The target is a bacterial DUF4160 domain-containing protein: MPTVLRIRSFRFHFYSNEGIEPAHIHVDTPDGECKFWLNPVELARAGGLPPRVLREIQSLILENERFLLEKFHEYHGR

The starting binder is a nanobody (VHH): QLQLQESGPGLVKPSETLSLTCTVSGGSINTRNYLWSWIRQPPGKGLEWIGHIYYRVTPSANPSLENRVTISVDTSKNQFSLKLSSVTAADTAVYYCARFDLSGDQGDDMDYRGQGTLVTVSS

Predicted starting complex, target first:
Amino acid sequence: MPTVLRIRSFRFHFYSNEGIEPAHIHVDTPDGECKFWLNPVELARAGGLPPRVLREIQSLILENERFLLEKFHEYHGR
Amino acid sequence: QLQLQESGPGLVKPSETLSLTCTVSGGSINTRNYLWSWIRQPPGKGLEWIGHIYYRVTPSANPSLENRVTISVDTSKNQFSLKLSSVTAADTAVYYCARFDLSGDQGDDMDYRGQGTLVTVSS
Repeated sequence: MPTVLRIRSFRFHFYSNEGIEPAHIHVDTPDGECKFWLNPVELARAGGLPPRVLREIQSLILENERFLLEKFHEYHGR
Repeated sequence: QLQLQESGPGLVKPSETLSLTCTVSGGSINTRNYLWSWIRQPPGKGLEWIGHIYYRVTPSANPSLENRVTISVDTSKNQFSLKLSSVTAADTAVYYCARFDLSGDQGDDMDYRGQGTLVTVSS
């Protein structure tokens, strides 16, 4: 699956079969994978990750929201 | 003022199920932005995250607990619960329920925590 952004140990990516869903982003970590909705940013699946990791990921998504949203639409809606 | 209180048996036999309930008062558990969490502190050790519930999301738990964790919510009673199956002496700890503000400042721990309840696993 295409990596959209990589920050420290976090890999932000999409799955090819999710273009019908609302805008979102998957994030892989050493400890598991989570999912956040975009516009607005909100946790969709916690993936067995502890609260501090989810908070850090949410902050990174907010910092990069426009970029991630643009990439979602490029990947799924073109 | 938000308050969290743990309740449940303090003594559990090996191989049985540890069961605890957290009662929340002064605020609703059915709200966005908060992780309603179970944590524990084994004797002489640091805090270990067990699992949590987020608004309308399937409960999530620490994979290191080998799928022994069940977390549930009863919004009508403003309660959430923990079941930990197949317990051993290693599960002896002080158990806390807590609220974590997902949008809070980096580095902050939970913003509210119960007093904690000691659960001893022993024959």

The site on the target comprises a strand from E42 to R45, a loop from A46 to P50, the helical residues P51, R52, L54, R55 and Q58, and D31 in another loop. Residues are numbered sequentially along each chain, not by an antibody scheme. All structures and outcomes here come from computation, and none has been measured in the laboratory.

Each design is made from and compared with the working design, the best so far, which is initially the starting binder.

## Design 1: S103Y

Binder S103, in CDR3, only grazes target Q58. Is S103Y worth synthesizing for tighter binding?

Prediction: No, it probably binds worse. The variant has no reliable pose, so contacts cannot explain the loss, though tyrosine may be too bulky here. S103 stays.

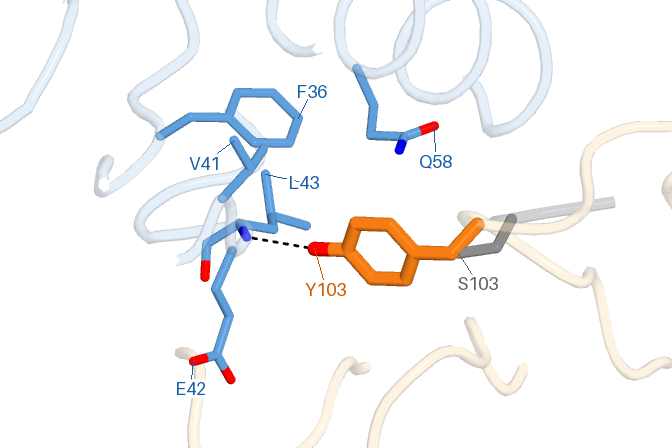
S103Y, with the old side chain gray, the new one orange, and target residues including L43 and Q58 blue. Each close-up shows one of several predicted models, with close polar atoms joined by dashes; only those that persist from model to model count as bonds in the text.

## Design 2: L102I, D105E

In CDR3, L102 packs against target L54 and R55, and D105 has a backbone hydrogen bond to R55. L102I with D105E: keep or toss?

Prediction: Toss; computed binding is far worse. The model cannot place the binder with confidence. Both mutations preserve chemical character, which suggests that shape matters in this loop, but their effects cannot be separated.

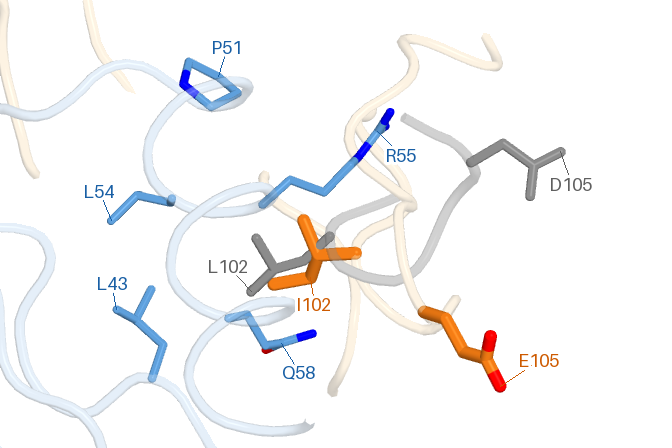
L102I and D105E laid onto the earlier pose, near target L54, R55 and Q58.

## Design 3: F100D

Binder F100, in CDR3, lies against target P51, R52 and R55. What's the verdict on F100D?

Prediction: Favourable; modelled binding improves. D100 still packs against P51 and forms a salt bridge with R55, as binder D109 now also does. Negative charge beside the target's arginines plausibly makes up for the lost ring. This becomes the working design.

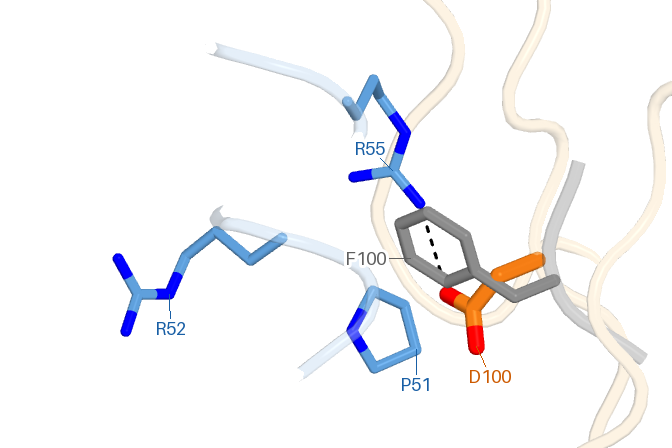
F100D beside target P51, R52 and R55.

## Design 4: D101E, Q106N

In CDR3, D101 makes a backbone hydrogen bond to target R55, while Q106 has no lasting contact. Would D101E with Q106N compromise the binder's hold?

Prediction: Yes, the hold is expected to weaken. E101 keeps the backbone bond and N106 gains no steady partner, so the contacts do not explain the decline. Neither mutation is kept.

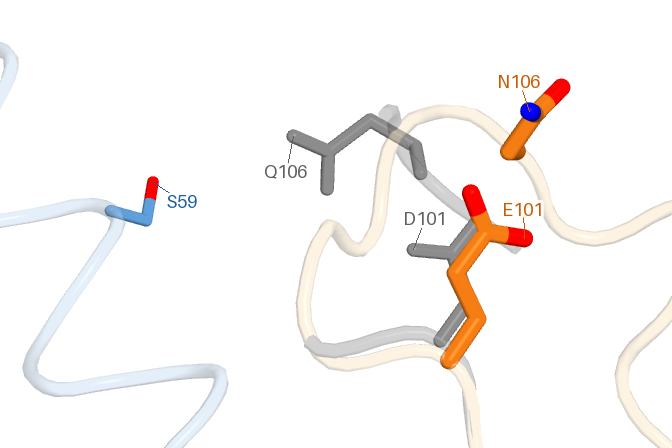
D101E and Q106N, with target S59.

## Design 5: A61Y, S103N

A61 in CDR2 brushes target G48, and S103 in CDR3 brushes target Q58. Do A61Y and S103N disrupt the association?

Prediction: Yes, modelled association is weaker. N103 gains a hydrogen bond to Q58, while Y61 still only skims G48. The tyrosine may cost more than the bond returns, but neither mutation is tested alone. The working design stands.

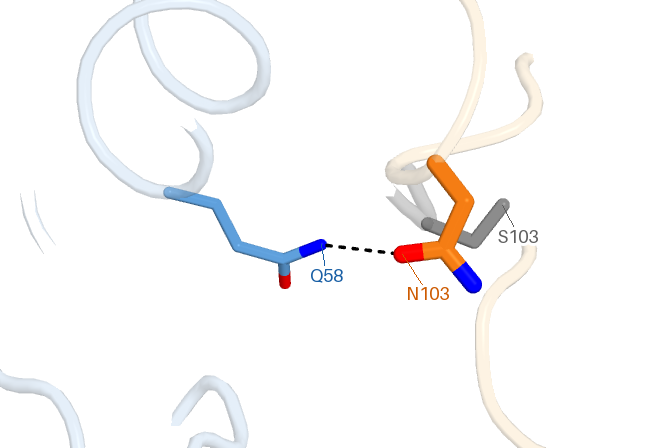
S103N beside target Q58.

## Design 6: H52F, L102H, G104Y

H52 in CDR2 rests on target P51. In CDR3, L102 now packs against target L43, L54, R55 and Q58, and G104 has no steady contact. Would the H52F, L102H, G104Y variant bind less well than the working design?

Prediction: Yes, it is expected to bind far less well. No dependable pose emerges. A polar histidine in leucine's largely hydrophobic seat is one possible cause. All three mutations are dropped.

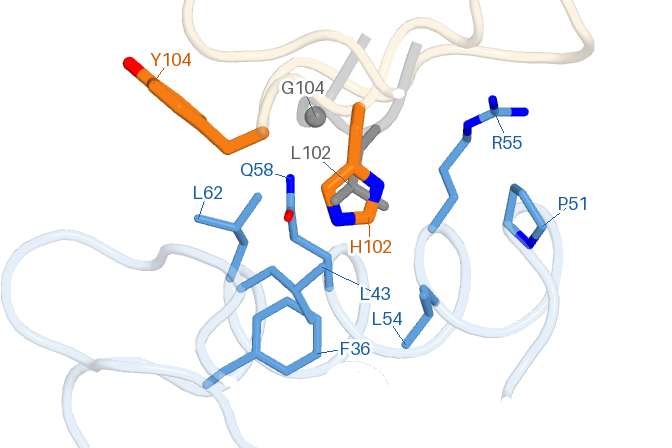
L102H and G104Y, with target residues including L43, L54, R55 and Q58.

## Design 7: Y54R, S60T

In CDR2, Y54 hydrogen-bonds to target E42 and packs against E42 and L43, while S60 hydrogen-bonds to the backbone of target G48. Is Y54R with S60T worth making for tighter binding?

Prediction: No, it probably binds far worse, and its placement is uncertain. Arginine could in principle pair with E42, but may not replace the ring's packing. Threonine could also crowd the target loop. Neither is kept.

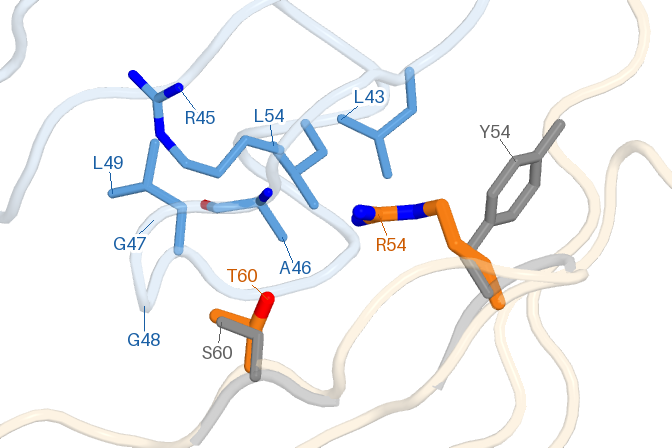
Y54R and S60T laid onto the earlier pose, near target L43, A46 and G48.

## Design 8: Y54V, V57M, D109E

In CDR2, Y54 engages target E42 and L43, and V57 sits on target A44. D109 in CDR3 forms a salt bridge with target R55. Y54V, V57M and D109E: keep or toss?

Prediction: Toss; computed binding falls sharply, with no trustworthy pose. Valine lacks tyrosine's reach and hydroxyl, a plausible cause, although the other mutations may contribute.

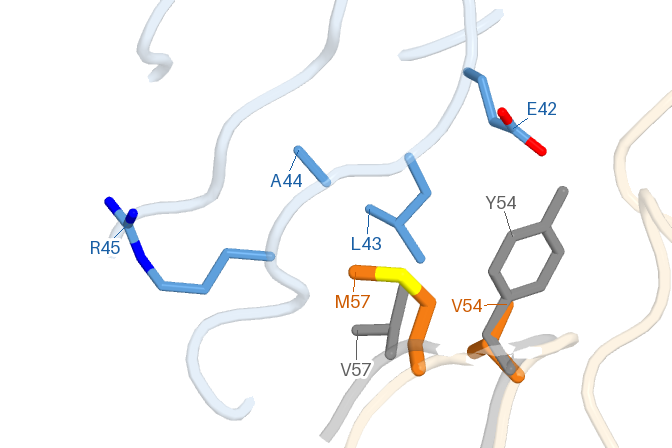
V57M and Y54V laid onto the earlier pose, beside target E42 to R45.

## Design 9: L35K

Binder L35, in CDR1, packs against target P51. What's the verdict on L35K?

Prediction: Unfavourable, with far weaker binding expected. The complex cannot be modelled confidently. This mutation alone accounts for the loss, probably because it puts a charge against a nonpolar surface. L35 stays.

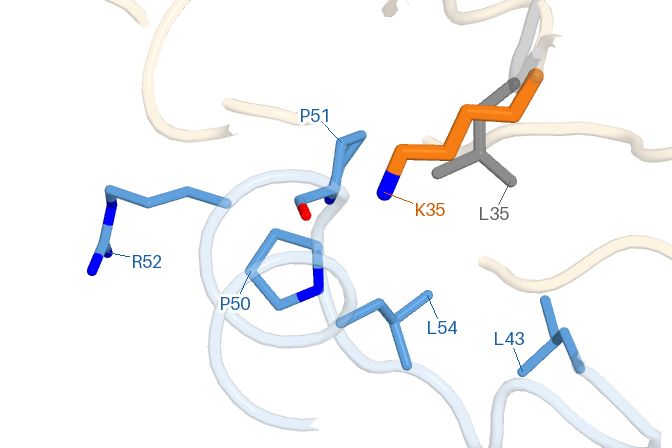
L35K laid onto the earlier pose, near target P51, R52 and L54.

## Design 10: H52F, D101Q, S103L

H52 in CDR2 contacts target P51. In CDR3, D101 has its backbone bond to target R55, and S103 grazes target Q58. Would H52F, D101Q and S103L compromise the hold?

Prediction: Yes, the modelled hold is much weaker. Yet F52 packs more broadly, against target L43, A46, P51 and L54, while Q101 keeps the backbone bond and L103 still grazes Q58. These contacts leave the loss unexplained, and the mutations are discarded.

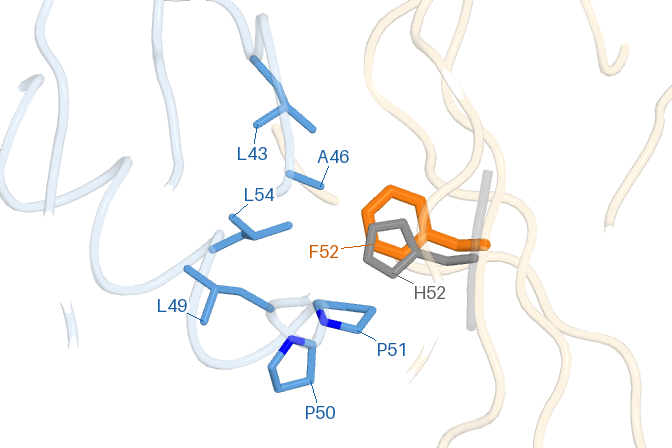
H52F among target residues including L43, A46, P51 and L54.

## Design 11: V57G, A61Y, D109A

In CDR2, V57 covers target A44 and A61 lightly touches target G48. D109 in CDR3 pairs with target R55. Do V57G, A61Y and D109A disrupt the association?

Prediction: Yes, severe disruption is predicted, and no pose is convincing. Removing both a packing side chain and a salt-bridging charge is a likely reason, though the blame cannot be divided. None is carried forward.

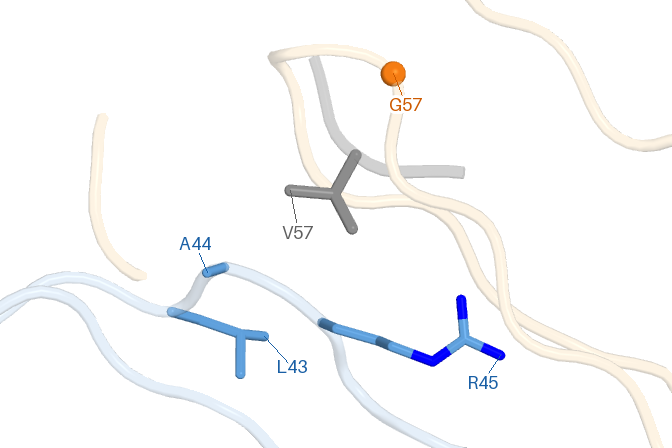
V57G beside target L43, A44 and R45.

## Design 12: V57M, D100E

V57 in CDR2 rests on target A44. D100 in CDR3 touches target P51 and forms a salt bridge with R55. Would V57M with D100E bind less well than the working design?

Prediction: Yes, far less well in the model, which finds no reliable placement. Both side chains grow longer and may no longer fit their spaces. The working design is unchanged.

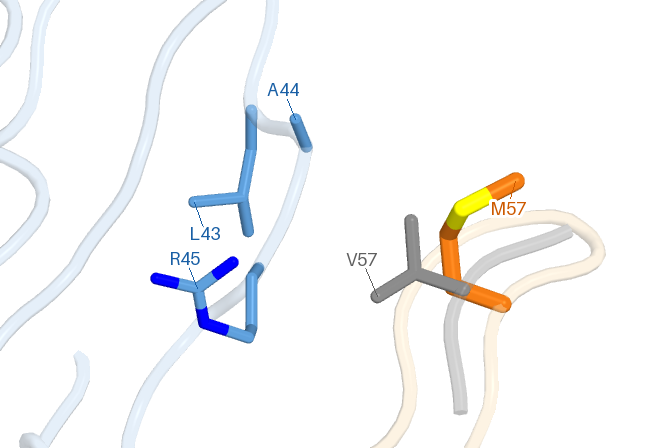
V57M laid onto the earlier pose, beside target L43, A44 and R45.

## Design 13: G104D, G107E

In CDR3, G104 has no stable contact and G107 just reaches target R55. Is G104D with G107E worth synthesizing for tighter binding?

Prediction: No, binding is expected to be far worse. D104 only grazes R55, and E107 finds no steady partner. The loop may need glycine's flexibility, or the added charges may repel its aspartates. Both glycines stay.

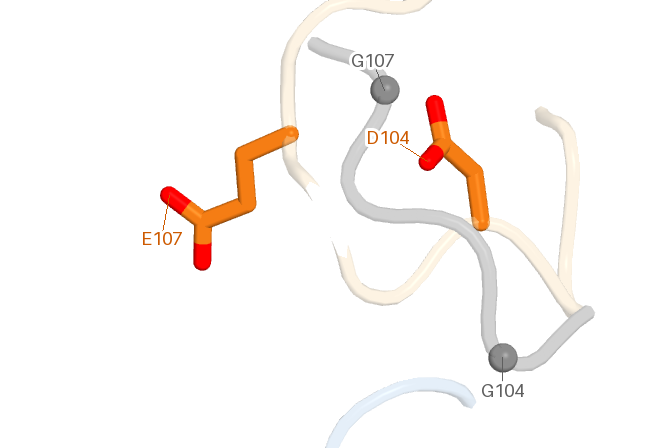
G104D and G107E, with the old binder laid onto the new pose and no target residue close enough to draw.

## Design 14: D101P, S103N

In CDR3, D101 has a backbone hydrogen bond to target R55, and S103 skims target Q58. D101P with S103N: keep or toss?

Prediction: Keep; computed binding improves. P101 retains the backbone bond, N103 only skims Q58, and binder D100 loses its salt bridge to R55, so the contacts do not explain the gain. Proline may stiffen the loop in a useful shape, but its effect is not isolated. Both mutations join F100D in the working design.

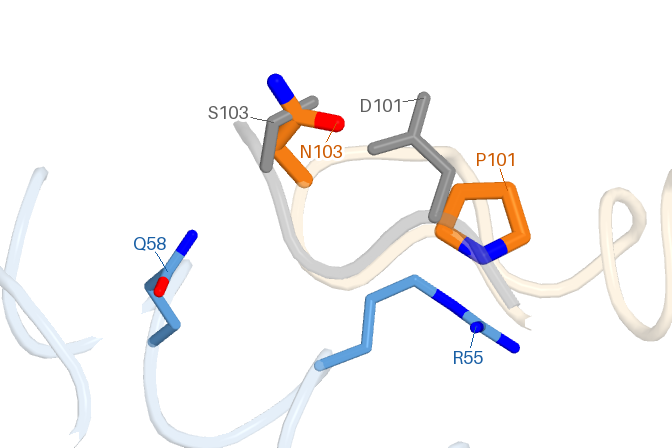
D101P and S103N beside target R55 and Q58.

## Design 15: R32F

Binder R32, in CDR1, packs against target E42 and forms a salt bridge with it. What's the verdict on R32F?

Prediction: Unfavourable, with much weaker modelled binding and no dependable pose. Phenylalanine cannot pair with a carboxylate, so the lost salt bridge is the likely cause. R32 stays.

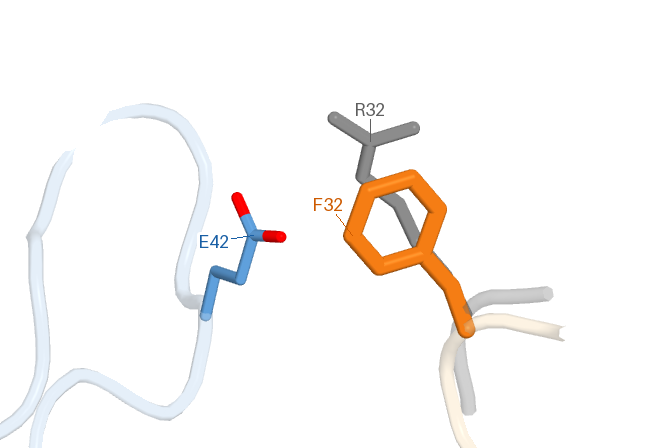
R32F beside target E42.

## Design 16: N33G, S37D, D100F

In CDR1, N33 has no lasting contact and S37 brushes target P51. D100 in CDR3 packs against that same proline. Would N33G, S37D and D100F compromise the hold?

Prediction: Unlikely; the hold is expected to tighten. G33 has no steady contact, D37 still brushes P51, and the restored F100 lies against target P51, R52 and R55. Aspartate was favoured in design 3, but with its salt bridge gone the ring may offer more. The CDR1 mutations could also contribute, and all three enter the working design.

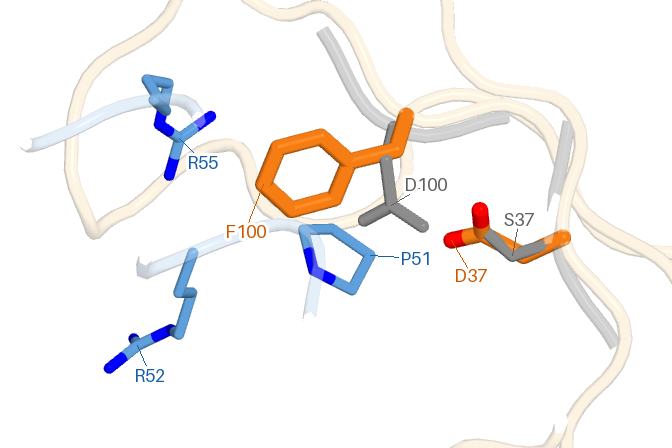
D100F and S37D beside target P51, R52 and R55.

## Design 17: Y54N, A61T, D109E

In CDR2, Y54 engages target E42 and L43, and A61 grazes target G48. D109 in CDR3 now packs against target R52 and forms salt bridges with R52 and R55. Do Y54N, A61T and D109E disrupt the association?

Prediction: Yes, computed association is far weaker, and the pose is uncertain. Losing the ring or moving the carboxylate outward could each be responsible. None is kept.

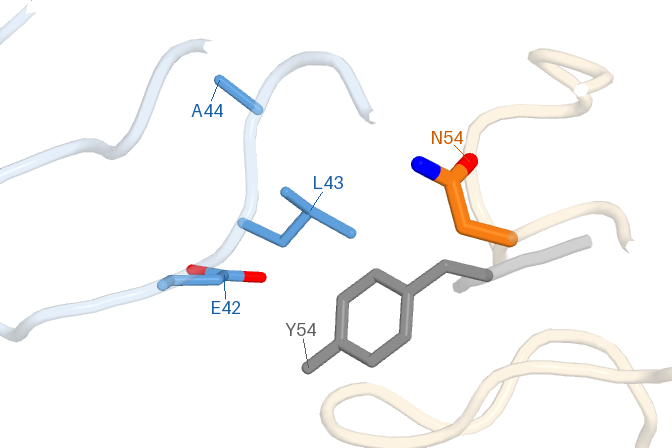
Y54N beside target E42, L43 and A44.

## Design 18: Y54S, G104F

Y54 in CDR2 hydrogen-bonds to target E42 and packs against E42 and L43. G104 in CDR3 now has a backbone hydrogen bond to target R55. Would Y54S with G104F bind less well than the working design?

Prediction: Yes, it is expected to bind far less well. S54 only grazes L43, while F104 packs against R55. Binder V57 gains contact with target L43, but binder L35 loses target L54 and binder D105 loses its backbone bond to R55. The new packing apparently cannot offset these losses, and both mutations are dropped.

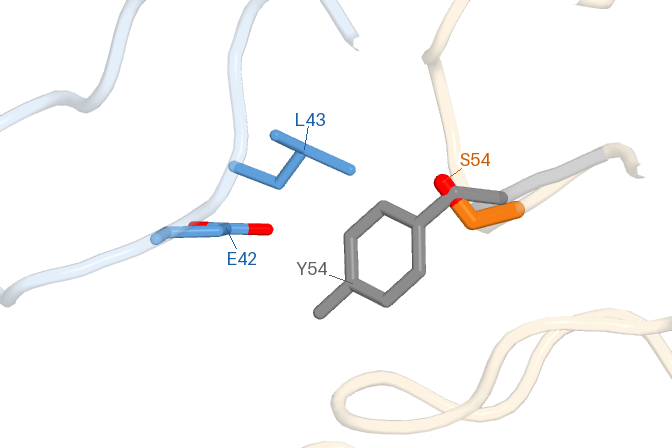
Y54S beside target E42 and L43.

## What this target wants

The best of the series is design 16: QLQLQESGPGLVKPSETLSLTCTVSGGSINTRGYLWDWIRQPPGKGLEWIGHIYYRVTPSANPSLENRVTISVDTSKNQFSLKLSSVTAADTAVYYCARFPLNGDQGDDMDYRGQGTLVTVSS

It differs from the start by N33G, S37D, D101P and S103N. It is predicted to bind far better than the start, and its interface is modelled with confidence.

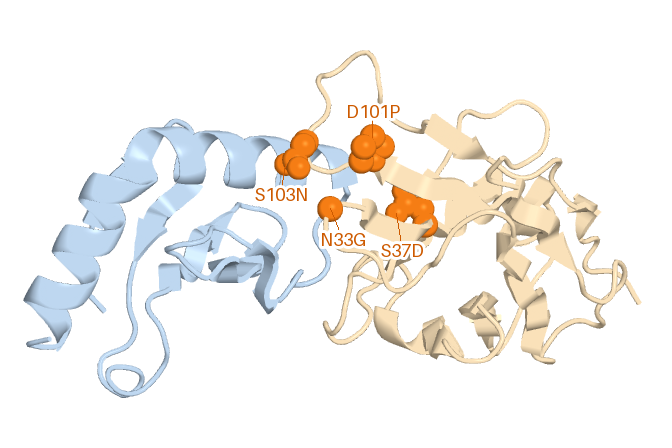
The final complex, with the target pale blue, the binder pale orange and side chains that differ from the start as orange spheres.

Along the target's strand, the predictions favour a positive charge at binder position 32 to pair with E42, and a tyrosine at 54 to hydrogen-bond to E42 and cover L43. Every design replacing that tyrosine fares far worse, though each carries other mutations. Binder V57 supplies compact packing against target A44.

Around target P51 and L54, the predictions favour nonpolar side chains, notably binder L35 and L102. Binder W49 covers target G48 to P51, helped by binder P63 at G48, while binder H52 and S60 hydrogen-bond to that loop's backbone. W49 and P63 are never varied, so their importance is inferred from contacts alone.

On the target's helix, the favoured CDR3 offers R52 and R55 the ring of F100 and the carboxylate of D109. Binder P101, G104, D105 and D108 make backbone hydrogen bonds to R55, and binder N103 hydrogen-bonds to target Q58. Whether position 100 is better aromatic or acidic appears to depend on the rest of the binder.

The predictions argue most directly against lysine at binder position 35, phenylalanine at 32 and tyrosine at 103. Combined mutations also caution against replacing G104, lengthening the CDR3 aspartates, or adding negative charge simply because the target's arginines are nearby.